Researcher: The target is an HPr-rel-A system PqqD family peptide chaperone from Kordiimonas: MPQGDKIYNDDRWLWYADQSHFSVEALGDISYVYCRRSGSTHVFNLVSIEMLQYLTIAPRRVSELVEAFPSILGVSREECPRGFVKRIFAELDDAGLLTARAAGGKP

The starting binder is an antibody Fv, numbered sequentially along each chain: VH: QVQLQESGPGLVKPSETLSLTCTVSGGFSSFFYWSWIRQPPGKGLEWIGYIDSSGDTNYNPSLRSRVTISVDTSKNQFSLKLSSVTAADTAVYYCARRLSFGIFSPLIFPIWGQGTMVTVSS VL: DIQMTQSPSSLSASVGDRVTITCQASQDIKRYTNWYQQKPGKAPKLLIYDADDPNTGVPSRFSGSGSGTDFTFTISSLQPEDIATYYCQQAKQDSLTFGLGTKVDIK

What is the site like?

Modeller: It is largely helical, with hydrophobic target residues such as L46, V47, L73 and F84 bordered by charged E50, E78, E79, R87 and E91. All structures and binding effects here come from computation, not measurement.

Researcher: What does heavy-chain R97Y+S105V+P110A do?

Modeller: It is predicted to be severely damaging, leaving no reliable pose. All three sit in CDR-H3, where R97 forms a salt bridge with target E79, P110 rests on E78 and E79, and S105 grazes R87 and E91. Losing the charge pair may matter, but the changes are not separated.

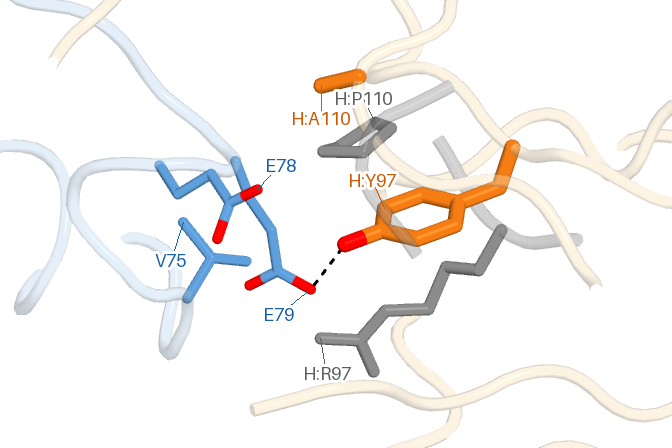
Heavy-chain R97Y+P110A near target E78 and E79, with old side chains gray, new ones orange and target residues blue. These views use one predicted model apiece and draw its polar contacts as dashes; the text goes by what most predictions agree on, which may be fewer bonds.

Researcher: And heavy-chain F31Y+S100Q+G102S with light-chain T33L?

Modeller: That is predicted to improve binding and becomes the running best. In CDR-H1, Y31 keeps the ring's packing on target L46, V47, E50 and L73, while its hydroxyl allows a hydrogen bond to E50. Heavy-chain Q100 keeps only the backbone hydrogen bond to target N45, S102 touches lightly, and light-chain L33 makes no lasting contact. No single change can take the credit.

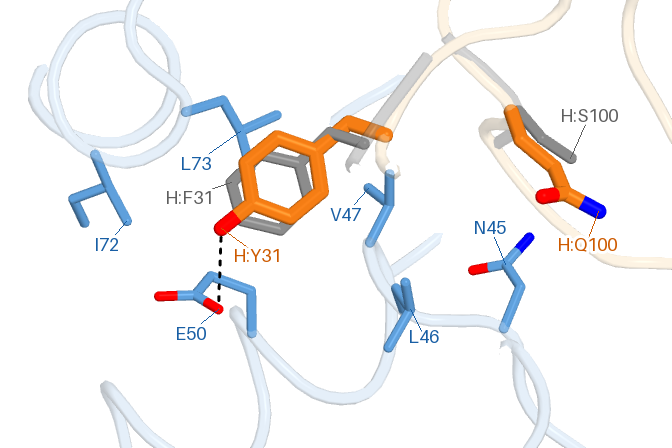
Heavy-chain F31Y+S100Q with target N45, L46, V47, E50 and L73.

Researcher: What about light-chain N55Q?

Modeller: It is predicted to be advantageous and is carried forward. In CDR-L2, asparagine hardly reaches target E78. Glutamine packs against it and hydrogen-bonds to its backbone, so the extra methylene probably supplies the needed reach.

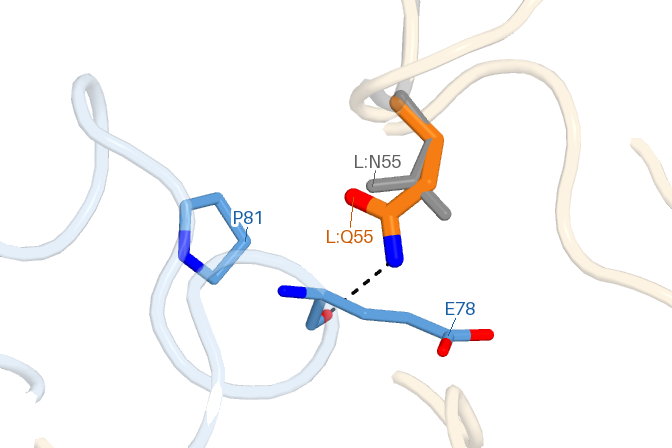
Light-chain N55Q beside target E78 and P81.

Researcher: How does heavy-chain I103V fare?

Modeller: It is predicted to be tolerated, with no gain, so isoleucine stays. The shorter CDR-H3 side chain loses its packing on target V43, suggesting that contact contributes little.

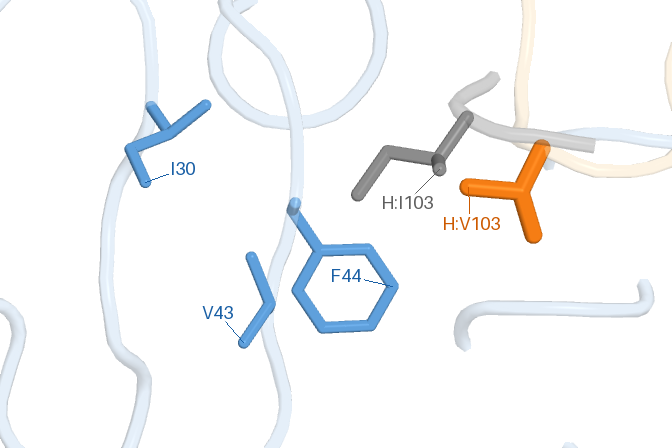
Heavy-chain I103V near target I30, V43 and F44.

Researcher: And heavy-chain S30I+S54Q+R97E+I108F?

Modeller: This variant underperforms in silico. E97 replaces the salt bridge to target E79 with like charges side by side, a plausible cause, though not isolated. Heavy-chain I30 packs on target L46, Q54 trades a backbone hydrogen bond to D29 for packing, and F108 still covers P81 and F84.

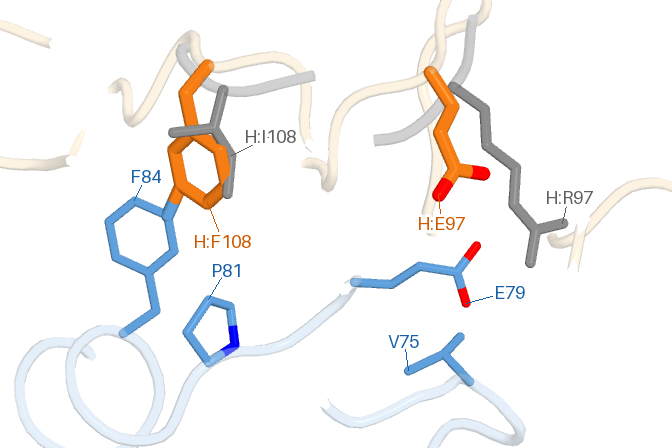
Heavy-chain R97E+I108F with target E79, P81 and F84.

Researcher: What happens with heavy-chain Y31N+R97H+I103L?

Modeller: It is a far poorer predicted binder, with no dependable pose. Asparagine removes the ring lying on target L46, V47 and L73, and mostly neutral histidine is a weak substitute for arginine opposite E79. Either could matter, and leucine's effect near target V43 is unknown.

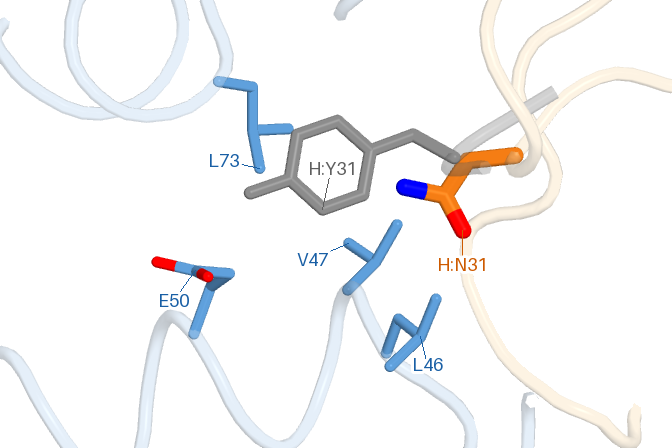
Heavy-chain Y31N with target L46, V47, E50 and L73.

Researcher: And heavy-chain L99Y?

Modeller: It is predicted to impair binding. This CDR-H3 leucine nestles against target L73, V75 and C80. Tyrosine instead contacts V47, E79 and F84, and despite a hydrogen bond to the E79 backbone, it apparently fits less well.

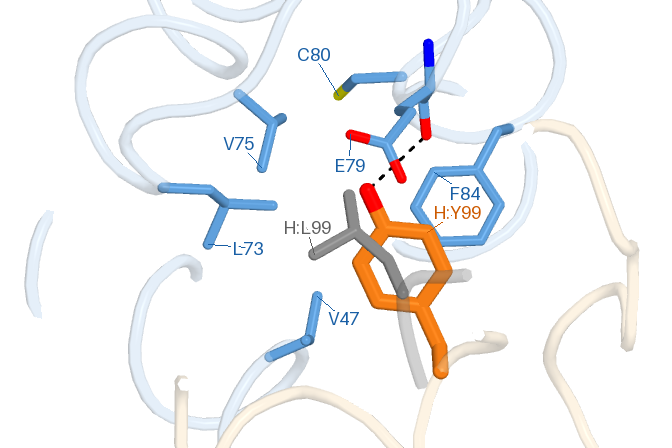
Heavy-chain L99Y among target V47, L73, E79, C80 and F84.

Researcher: What of heavy-chain R98A+I108F+P110A?

Modeller: It outperforms the running best in silico and replaces it. Position 98 has no stable target contact either way, F108 keeps the packing on target P81 and F84, and A110 keeps that on E78 and E79. Heavy-chain I103 gains target I30 and F44, hinting that CDR-H3 settles differently, but the responsible change is unclear.

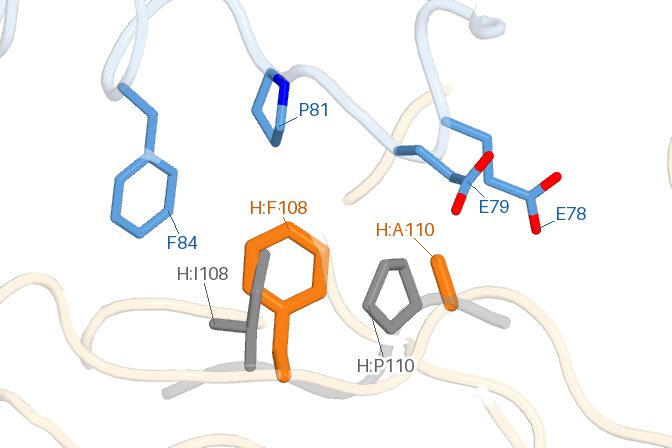
Heavy-chain I108F+P110A against target E78, E79, P81 and F84.

Researcher: How about heavy-chain F101Y?

Modeller: That is predicted to be harmful. In CDR-H3, phenylalanine contacts target C80, P81, F84 and I88. Tyrosine leaves C80 and P81 and picks up R87, while heavy-chain L99 loses target L73 and C80. The hydroxyl may displace the ring and its neighbours.

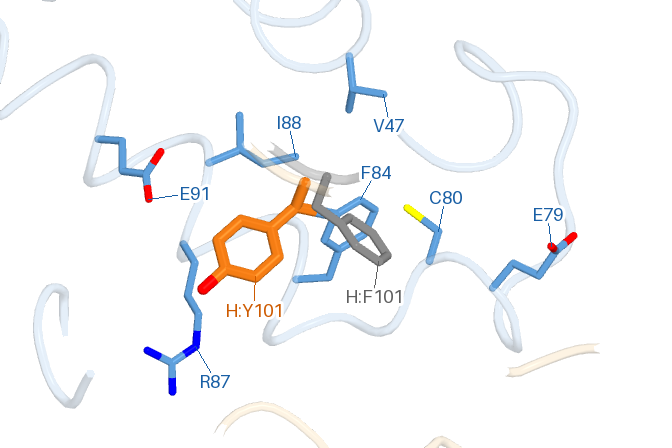
Heavy-chain F101Y with target C80, F84, R87 and I88.

Researcher: And heavy-chain P106L?

Modeller: The result is a poorer predicted binder. Proline packs on target F84, whereas leucine only brushes R87. Other CDR-H3 contacts shift too, so proline's rigidity may help shape the loop.

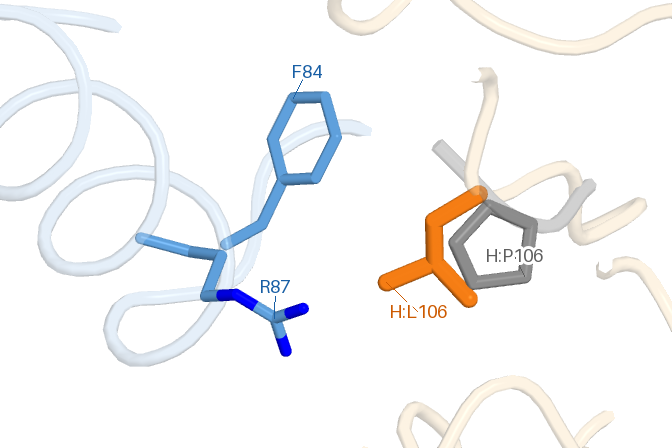
Heavy-chain P106L near target F84 and R87.

Researcher: What does heavy-chain L99T do?

Modeller: It is predicted to be very damaging, and no trustworthy pose remains. Threonine is shorter and more polar, and probably cannot replace leucine against target L73 and C80. With tyrosine also faring worse, this spot seems selective for shape as well as hydrophobicity.

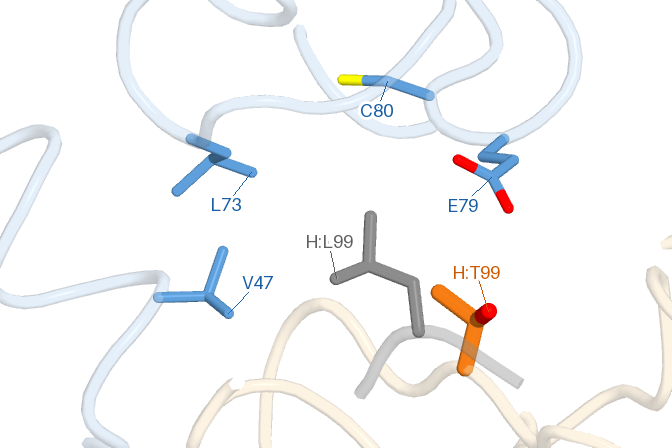
Heavy-chain L99T with target V47, L73 and C80.

Researcher: And heavy-chain S30K?

Modeller: It underperforms heavily in silico. The CDR-H1 serine just skims target D29 and L46. Lysine packs on L46, but heavy-chain L99 loses target L73 and C80. A larger side chain here may nudge the binder out of position.

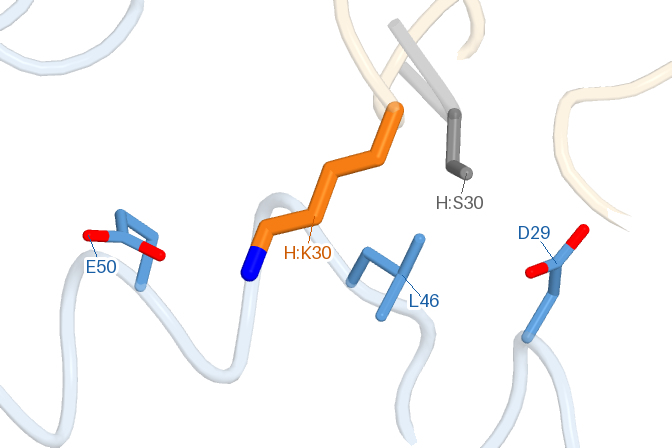
Heavy-chain S30K near target D29, L46 and E50.

Researcher: What about heavy-chain S54R+Q100Y+F101W?

Modeller: It is predicted to be harmless but no better, and is not kept. In CDR-H2, R54 gains a salt bridge to target D29. Y100 adds packing on N45, and W101 exchanges C80 and P81 for V47, E91 and a backbone hydrogen bond with N45. Heavy-chain I103 loses target I30, F44 and N45, so gains and losses may cancel.

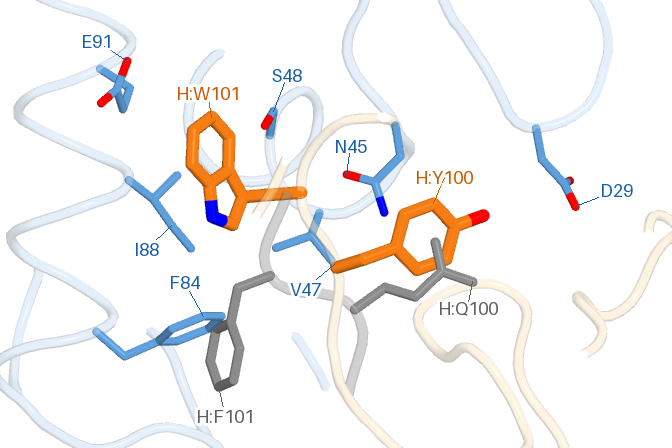
Heavy-chain Q100Y+F101W with target N45, V47, F84, I88 and E91.

Researcher: And heavy-chain F101R?

Modeller: Binding is predicted to be impaired. Arginine keeps contact with target F84, loses C80, P81 and I88, and brings positive charge close to R87. Repulsion there is a likely contributor.

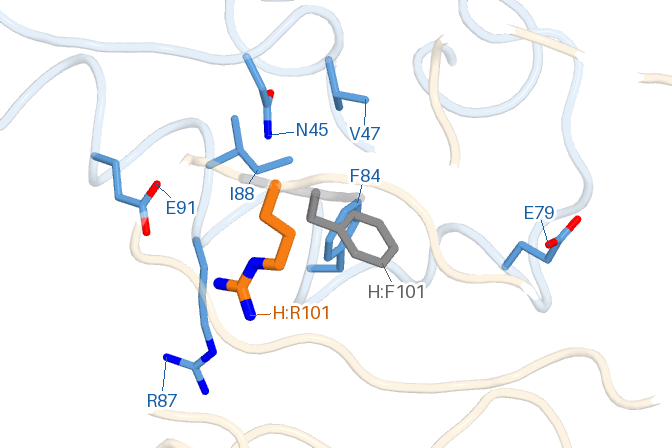
Heavy-chain F101R with target N45, F84, R87 and I88.

Researcher: How does heavy-chain S30L+Y31L with light-chain Y49F fare?

Modeller: It is a poorer predicted binder. Heavy-chain L31 retains only target L73, giving up L46, V47 and the hydrogen bond to E50. L30 packs on target L46, and light-chain F49, in the framework, still lies on P81 and F84. The lost ring and added bulk at 30 are both suspects.

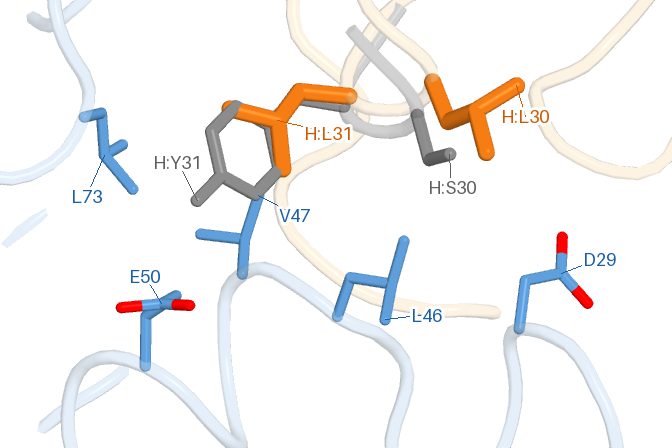
Heavy-chain S30L+Y31L with target L46, V47, E50 and L73.

Researcher: And heavy-chain F101P?

Modeller: It is predicted to be helpful and becomes the running best. Proline gives up all the aromatic ring's packing, and the backbone hydrogen bond moves from target S48 to N45. Heavy-chain L99 gains target F84, F104 gains R87, and I103 leaves I30, V43 and F44. Proline probably favors a different CDR-H3 conformation, which more than repays the lost contacts.

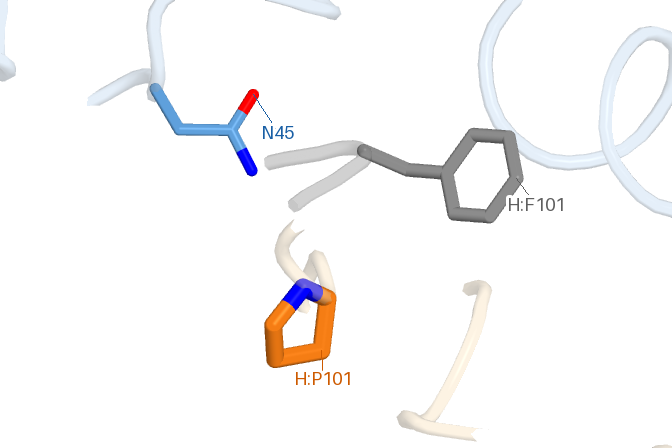
Heavy-chain F101P beside target N45, with the old binder laid onto the new pose.

Researcher: What about light-chain D53Y?

Modeller: It is predicted to be damaging. This CDR-L2 aspartate forms a salt bridge with target R87. Tyrosine packs on G83 and R87, but that apparently does not replace the charge attraction.

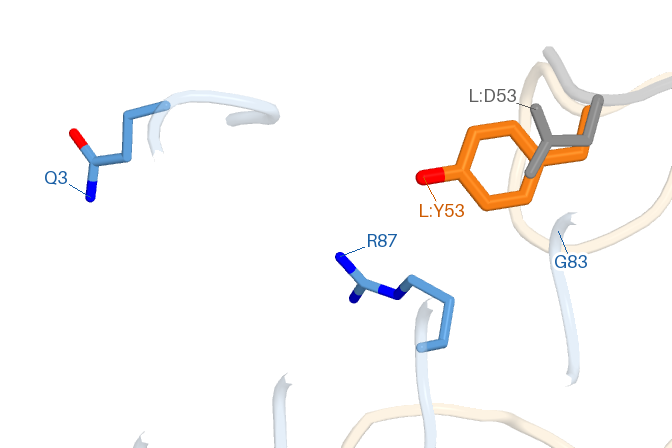
Light-chain D53Y near target G83 and R87.

Researcher: Which design is best overall?

Modeller: The one carrying heavy-chain F31Y+R98A+S100Q+F101P+G102S+I108F+P110A and light-chain T33L+N55Q. It is a far better predicted binder than the start, with a confidently modelled interface: VH: QVQLQESGPGLVKPSETLSLTCTVSGGFSSYFYWSWIRQPPGKGLEWIGYIDSSGDTNYNPSLRSRVTISVDTSKNQFSLKLSSVTAADTAVYYCARALQPSIFSPLFFAIWGQGTMVTVSS VL: DIQMTQSPSSLSASVGDRVTITCQASQDIKRYLNWYQQKPGKAPKLLIYDADDPQTGVPSRFSGSGSGTDFTFTISSLQPEDIATYYCQQAKQDSLTFGLGTKVDIK

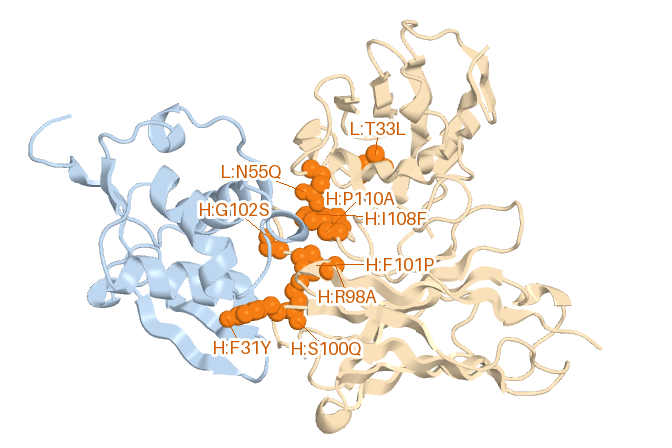
The final complex, target pale blue and binder pale orange, with side chains that differ from the start as orange spheres.

Researcher: So what does this target want from a binder?

Modeller: The predictions favor well-fitted hydrophobic side chains with complementary charges around them. On the heavy chain, that means leucine at 99 against target L73, C80 and F84, and probably tyrosine at 31, covering L46, V47 and L73 while bonding to E50. Target P81 and F84 take hydrophobic cover from heavy-chain F108.

Target E79 seems to want heavy-chain R97, though that arginine is only ever replaced alongside other changes. Target R87 favors acidic partners, with light-chain D50, D52 and D53 all forming salt bridges, and light-chain Q55 suits the backbone of target E78.

Loop shape appears to matter too. The predictions favor prolines at heavy-chain 101 and 106, in a CDR-H3 that hydrogen-bonds to target N45 and E91 and lays F104 across R87, A90 and E91. They disfavor enlarging heavy-chain S30, putting tyrosine or threonine at 99, placing tyrosine or arginine at 101, and trading light-chain D53's salt bridge for packing.